# A nanobody against a bacterial STAS domain

The target is a bacterial STAS domain-containing protein, and the sequence may cover just one domain of it.

Target sequence: MTLRIVKISDGARTVLKLSGRIQARDIEKLREQMDGLIRGTVLDLQEVTLVDVEVVRFLGLCEAAGVELAHCSPYIREWLFREQVAGEES

Starting nanobody (VHH): EVQLVESGGGLVQPGRSLTLSCAASGFTISNRYMGWYRQAPGKQRELVAAIYEKFPLYADSVKGRFTISRDNAKNSIYLQMNSLRPEDTALYYCAAISVRNRGSFSYWGQGTQVTVSS

Folding the sequences together gives this model.
Amino acid sequence: MTLRIVKISDGARTVLKLSGRIQARDIEKLREQMDGLIRGTVLDLQEVTLVDVEVVRFLGLCEAAGVELAHCSPYIREWLFREQVAGEES
Amino acid sequence: EVQLVESGGGLVQPGRSLTLSCAASGFTISNRYMGWYRQAPGKQRELVAAIYEKFPLYADSVKGRFTISRDNAKNSIYLQMNSLRPEDTALYYCAAISVRNRGSFSYWGQGTQVTVSS
Repeated sequence: MTLRIVKISDGARTVLKLSGRIQARDIEKLREQMDGLIRGTVLDLQEVTLVDVEVVRFLGLCEAAGVELAHCSPYIREWLFREQVAGEES
Repeated sequence: EVQLVESGGGLVQPGRSLTLSCAASGFTISNRYMGWYRQAPGKQRELVAAIYEKFPLYADSVKGRFTISRDNAKNSIYLQMNSLRPEDTALYYCAAISVRNRGSFSYWGQGTQVTVSS
């Protein structure tokens, strides 16, 4: 069960469709695929099955930087929120 | 009270380097999304670099030239700016970013001016 990335560009936006499980070891590969594409970039999470906590934290960084998270499941969205609240309360 | 204080800006020639510093007080930068933004006259503020733990992200225009880093012991973040160009001229802001309101800034500093001119 391995992360798969499909890049689709329509001239105005670039969409990275992510499929499968995203693990901490995949963050560098995902970051490399995103470098230079933050503005106008969409991460499509529709086919993502599992993420770990470091991936949730990285997705939060992407969204804070201006990357759009499309089809983010309620589970991942809630996890993003909880991770941010914990850091802000310190 | 929460504060972010930037320093290290100045006037430099093209091709030279500068290091910006941002010292945080009133909160701990650990486990927070931190970033550098810049705003040139007449332009919208834009992200330059952001960091969470050991994971940096960069705007395309500065990739390979700028490096963001953090020092948790000094409660500070830095921006190493190499190969400066006139287009990098801007007021540079340090920010702590909250995603509670979908990427709203929680705190940001007053900025430090960087001017790159012959």

The site is mostly helical, spanning target E54 to A65 and R77 to E88, with target R31 and the loop around I38 alongside. Numbering is sequential along each chain, not an antibody scheme, and residues belong to the binder unless marked as the target's. All structures and binding changes are computed, and none is confirmed by measurement.

At the start, Y33 in CDR1 and Y52 and L57 in CDR2 gather around target L61, while CDR3 reaches target A64, Q84 and E88. Each round mutates the best design so far and is compared with it.

## The residues around target L61 and Q84

Round 1 combines A50W and Y52W in CDR2 with S98R and V99Y in CDR3. Predicted affinity falls sharply. Beforehand, A50 grazes target L61, Y52 rests on target R57 and L61, and S98 hydrogen-bonds to target E88. The variant has no reliable pose. Every replacement is larger, so crowding is a plausible cause.

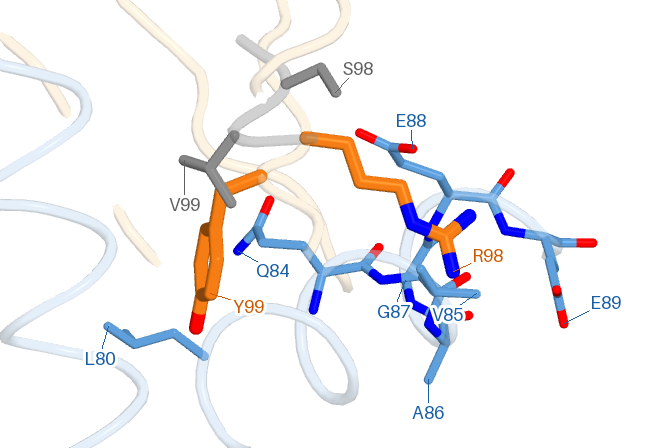
V99Y and S98R overlaid on the earlier pose near target Q84 and E88, with old side chains gray, new ones orange and target residues blue. Only one of the repeated predictions is pictured each time, with dashes for its possible hydrogen bonds; a bond that most other predictions lack is treated as absent in the text.

Round 2 tries Y33T, V99M and R102Y, and the calculation strongly disfavors the set. Y33 normally covers target G60 and L61 and hydrogen-bonds to target Q84 and the target R57 backbone. Threonine probably cannot span that surface, but the variant cannot be placed with confidence, and the CDR3 mutations may contribute.

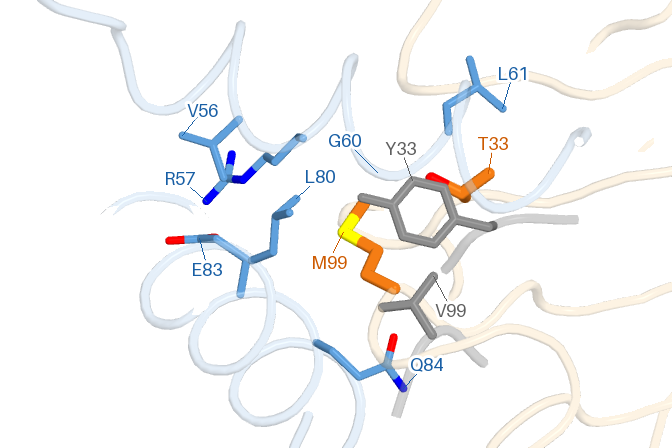
V99M and Y33T with target R57, G60, L61 and Q84.

Round 3, with A50W, V99Y and R100V, scores far below the starting design. Valine cannot keep the salt bridge from R100 to target E88, and tyrosine adds bulk where V99 meets target A64 and Q84. No dependable pose emerges to show which matters.

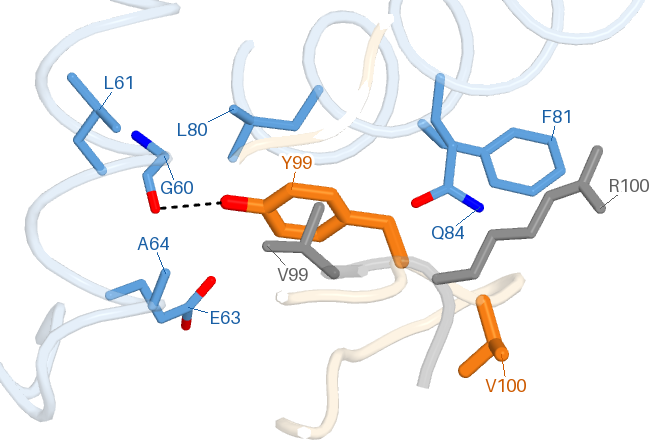
V99Y and R100V with target E63, A64, L80 and Q84.

Round 4 introduces Y52W, L57Y and S98G, and the predicted effect is strongly negative. L57 originally nestles among target R31, F58, L61 and C62. Larger rings may fit this face poorly, and glycine lacks the hydroxyl that serine offers target E88, though the new arrangement is uncertain.

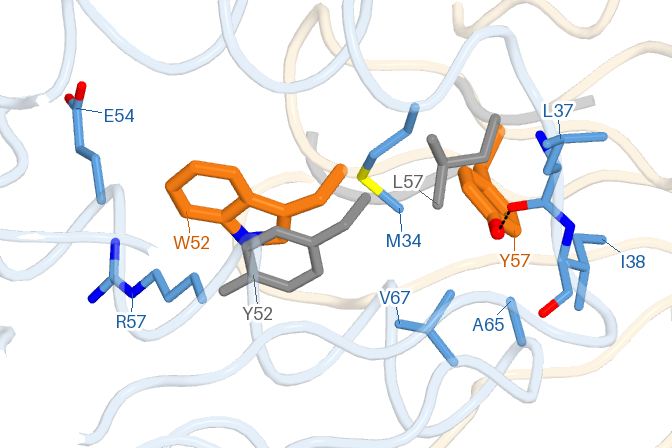
L57Y and Y52W with target I38, E54, R57 and A65.

Round 5 tests Y33L alone, which is predicted to weaken binding greatly. The complex no longer settles into a credible pose. Leucine stays hydrophobic but lacks the ring and hydroxyl, suggesting that the surface at target G60, L61 and Q84 needs more than a greasy side chain. The starting design remains the best so far.

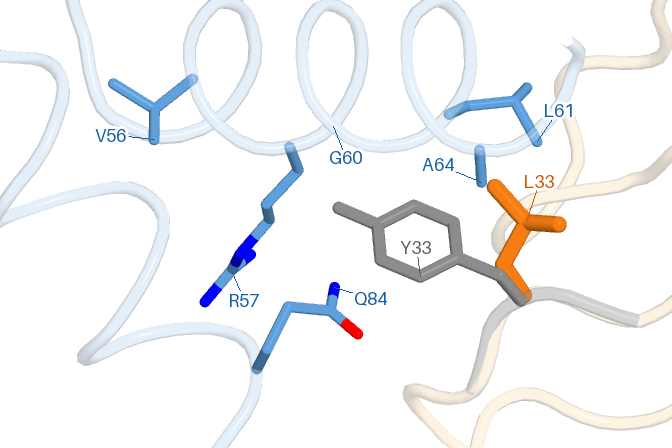
Y33L overlaid on the earlier pose, with target G60, L61 and Q84.

## The flanks at target R57, E63 and E88

Round 6 brings E53L and L55's predecessor together with two CDR3 changes: the mutations are E53L, F55L, V99R and F105S. Predicted affinity rises, and all four are carried forward. Where V99 touched target A64 and Q84, R99 also lies along target G60, E63 and L80. It forms a salt bridge with target E63 and a hydrogen bond to the target L80 backbone, despite the nearby positive charge of target R77.

In CDR2, L53 trades a salt bridge with target R57 for packing against it, and L55 sits on target R57 and F58. S105 stays off the interface. Y52 gains a hydrogen bond to target E83, while Y33 loses its bond to the target R57 backbone. Arginine's reach and charge are an attractive explanation, but its share is not isolated.

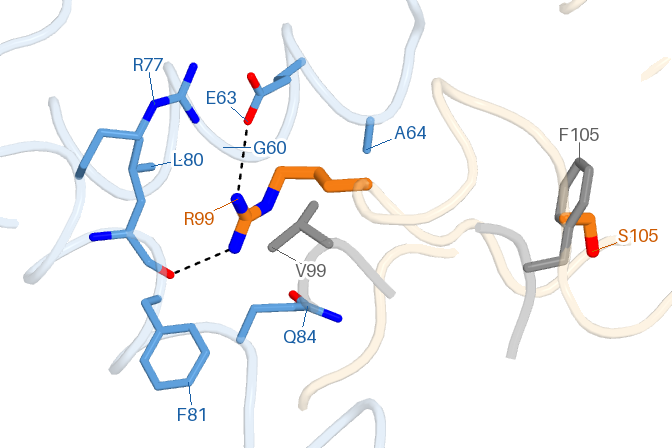
V99R and F105S with target E63, R77, L80 and Q84.

Round 7 pairs F27W and R32G in CDR1 with L53V and L55F in CDR2, and scores far below the best design so far. The pose shifts. G32 loses arginine's hold on target G87 and E88, V53 no longer reaches target R57, and W27 finds no lasting partner. F55 returns to target I27 and F58, which apparently cannot offset these losses.

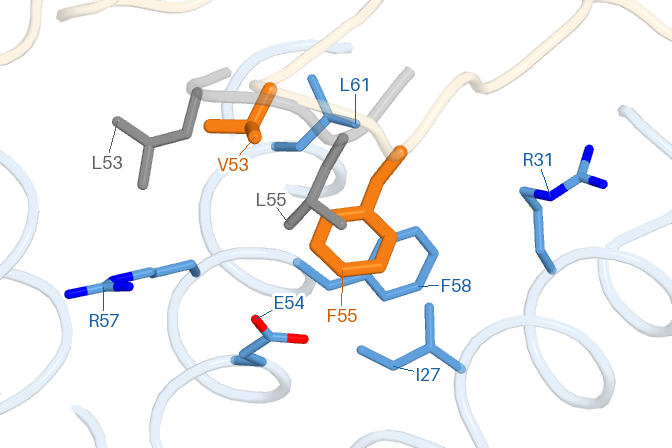
L55F and L53V with target I27, R57 and F58.

Round 8 makes P56T in CDR2 and S98E and S104N in CDR3. The calculation favors them, and they are kept. Unlike the uninvolved S104, N104 hydrogen-bonds to the backbone of target E63 and A64, a job well suited to an amide. T56 preserves a backbone hydrogen bond to target R31. E98 replaces a hydrogen bond with a like charge beside target E88, so it may be a cost that the other mutations outweigh.

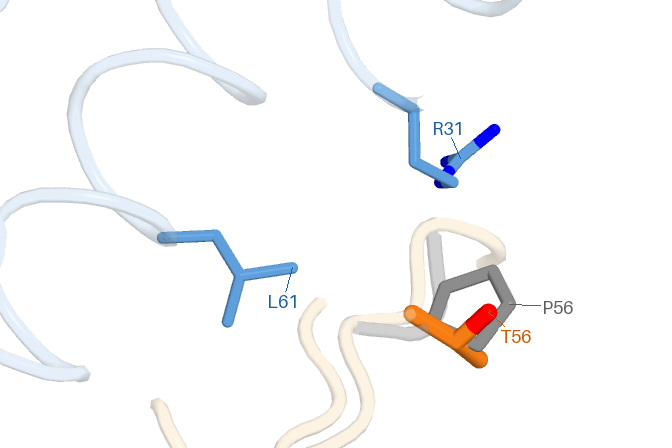
P56T with target R31 and L61.

Round 9 tries N31S, R32F, Y58H and R99K, with a negative predicted effect. K99 keeps the salt bridge to target E63 but loses the packing and backbone hydrogen bond at target L80, hinting that arginine supplies more than charge. S31 in CDR1 moves from target G87 to target Q84 and E88, while positions 32 and 58 remain marginal contacts.

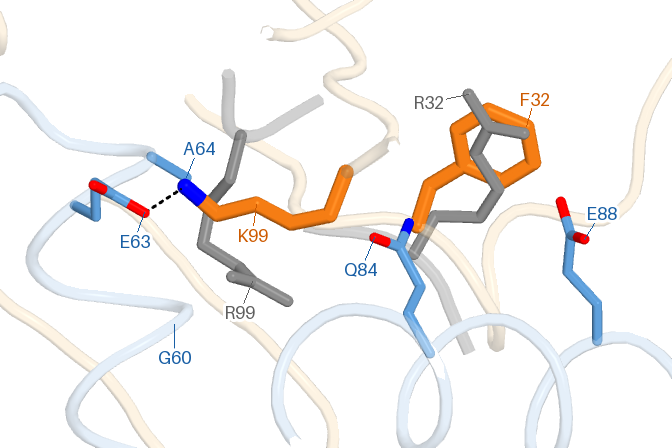
R99K and R32F near target E63, Q84 and E88, with the old binder overlaid on the new pose.

## CDR1 and CDR2 on the central helix

In round 10, N31G, L57W and E98Q are predicted to weaken binding substantially. W57 keeps target L61 but exchanges target F58 and C62 for target I38 and A65, as though too large for leucine's niche. G31 only skims target G87. Q98 removes the like-charge pairing with target E88 without rescuing the set.

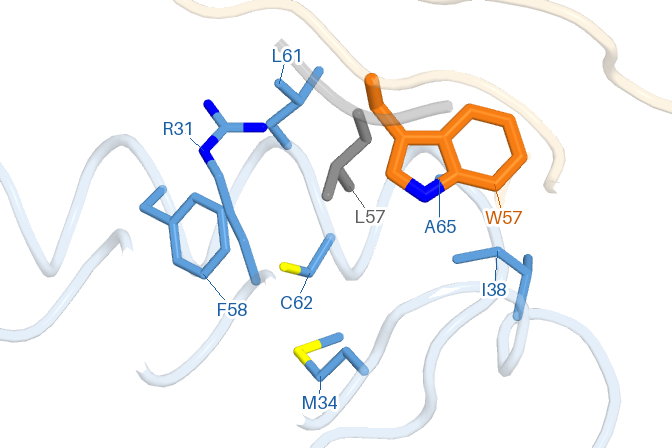
L57W with target I38, F58, L61, C62 and A65.

Round 11 combines T28H, Y33W and R99Y, and predicted affinity falls. W33 still covers target G60 and L61, but Y52 loses its own contact with target L61. Y99 offers target E63 a neutral hydrogen bond in place of the salt bridge, and H28 in CDR1 stays unengaged. Keeping an aromatic ring at 33 may limit the damage.

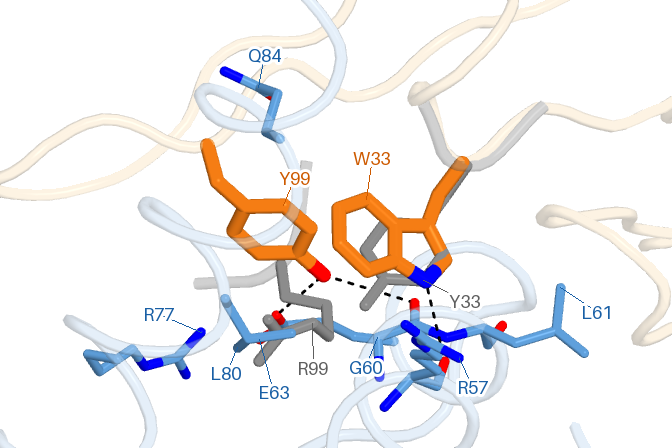
R99Y and Y33W near target G60, L61, E63 and L80, with the old binder overlaid on the new pose.

Round 12 tests Y52P, L57T and E98D, which are heavily disfavored by the calculation. No trustworthy pose results. Shrinking both CDR2 side chains probably strips away packing over target R57, F58, L61 and C62, and proline may also distort the loop.

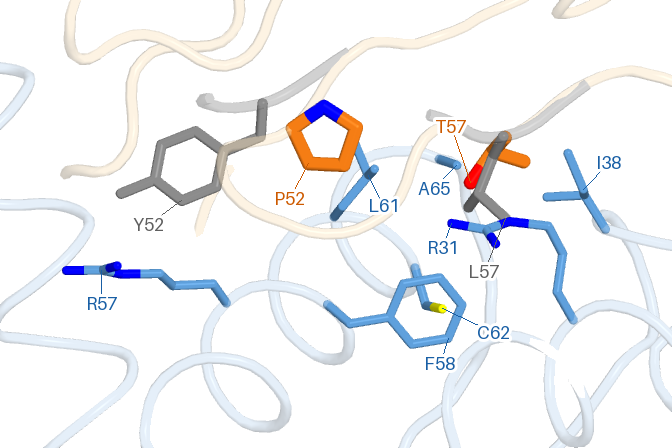
L57T and Y52P overlaid on the earlier pose, with target R57, F58, L61 and C62.

Round 13 introduces Y33R together with I51F, L55T and A59R in CDR2. It scores far below the best design so far. Its placement is unresolved, but putting polar side chains where Y33 covers target L61 and L55 covers target F58 is a likely liability. The other mutations enlarge residues that scarcely reach the target.

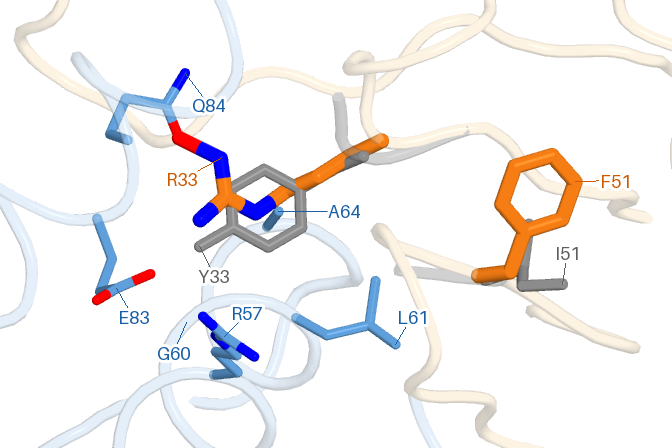
Y33R and I51F with target G60, L61 and A64.

Round 14 makes Y33P, K54D, R100G and S106A, and the predicted effect is strongly negative. P33 retains target A64 but leaves target G60 and L61, and R99 loses its hydrogen bond to the target L80 backbone. The other mutated positions have little or no contact, so the missing aromatic ring is the most visible suspect.

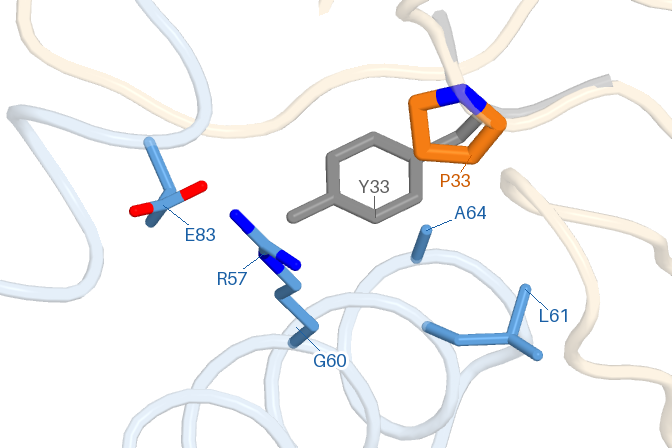
Y33P with target G60, L61 and A64.

## The loops at the rim and center

Round 15 changes only N101P in CDR3, and predicted affinity falls steeply. N101 has no lasting contact, whereas P101 meets target F81 and L57 gains target I38. These added contacts do not explain the loss. Proline may constrain the loop that presents R99 and N104.

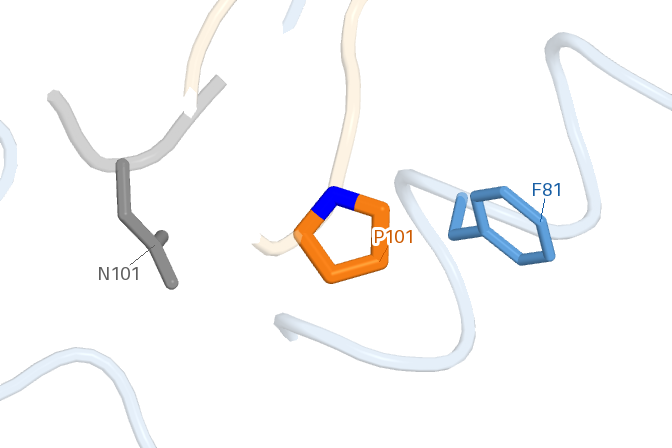
N101P beside target F81, with the old binder overlaid on the new pose.

Round 16 isolates Y52Q, which is predicted to weaken binding greatly. Glutamine only brushes target R57 and L61, where tyrosine lay against them. L57 also loses target F58, and R99 loses packing against target E63 and A64. The tyrosine ring appears to help seat its neighbors as well as itself.

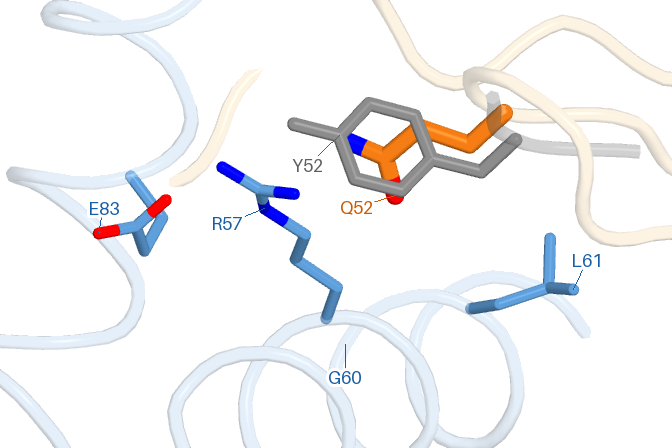
Y52Q with target R57, G60, L61 and E83.

Round 17, K54G in CDR2, is disfavored by the calculation. Neither residue holds the target. Elsewhere, framework Q44 gains a hydrogen bond to target R39 and R99 slips off target A64. The contacts give no clear cause, though glycine might loosen the loop between L53 and L55.

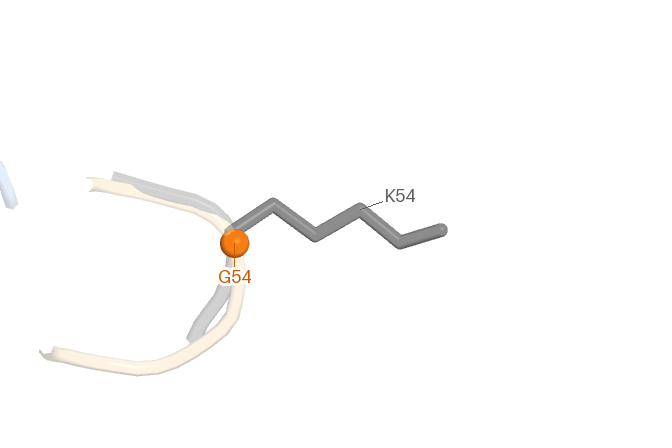
K54G, with no target residue close enough to draw.

Round 18, S106H in CDR3, scores above the best design so far and is carried forward. Neither serine nor histidine engages the target steadily. R32 regains packing against target E88, and R99 exchanges a hydrogen bond to target Q84 for packing. Any benefit is presumably indirect, perhaps through loop shape.

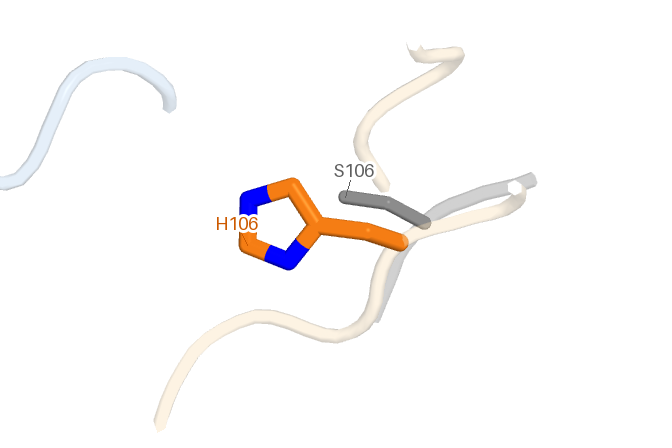
S106H, with no target residue close enough to draw.

Round 19 tries Y33I, K54D, N101P and H106A, and predicted affinity falls sharply. I33 keeps target L61 and A64 but gives up target G60 and Q84, while Y52 loses its hydrogen bond to target E83. The other positions make no stable contact, but N101P is already disfavored alone, so the loss may have several sources.

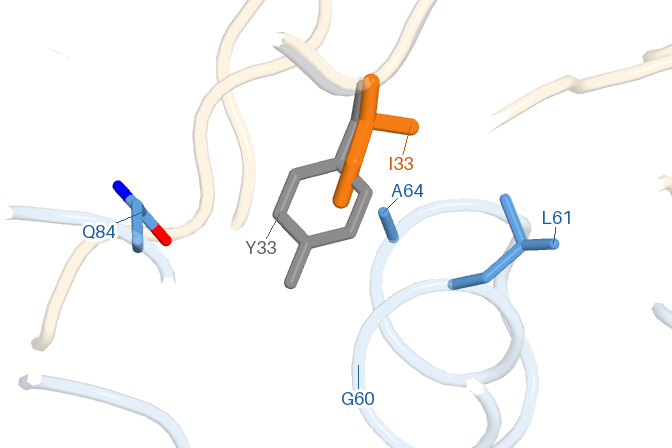
Y33I with target G60, L61, A64 and Q84.

## The whole interface

The overall best is the round 18 design, carrying E53L, F55L, P56T, S98E, V99R, S104N, F105S and S106H. Its predicted binding is far better than that of the starting design.

Final sequence: EVQLVESGGGLVQPGRSLTLSCAASGFTISNRYMGWYRQAPGKQRELVAAIYLKLTLYADSVKGRFTISRDNAKNSIYLQMNSLRPEDTALYYCAAIERRNRGNSHYWGQGTQVTVSS

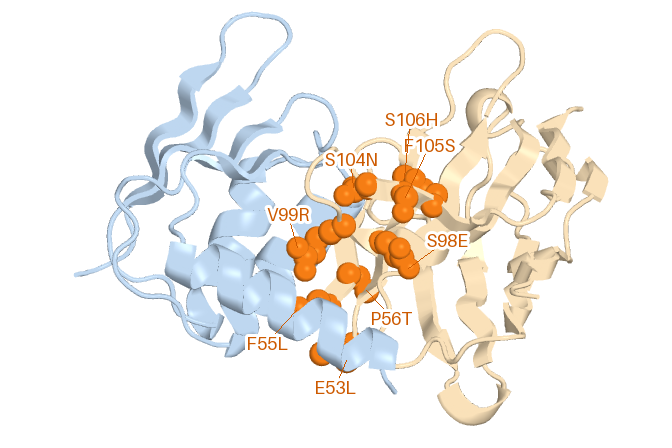
The final complex, with the target pale blue, the binder pale orange and side chains that differ from the start as orange spheres.

The predictions favor a closely fitted core around target L61: tyrosines at 33 and 52, each supported by a single-mutation round, and leucine at 57 against target F58 and C62. Beside this core they favor leucines at 53 and 55 against target R57, arginine at 99 reaching both target E63 and the target L80 backbone, and asparagine at 104 bonding to the backbone of target E63 and A64. The evidence for the leucines, R99 and N104 comes only from combined mutations. Histidine at 106 is favored on its own, without a steady contact.

The calculations argue against replacing either tyrosine, enlarging or shrinking L57, and adding bulk at 50. They also disfavor proline at 101 and glycine at 54, which suggests that loop shape matters even where the original side chain does not touch the target.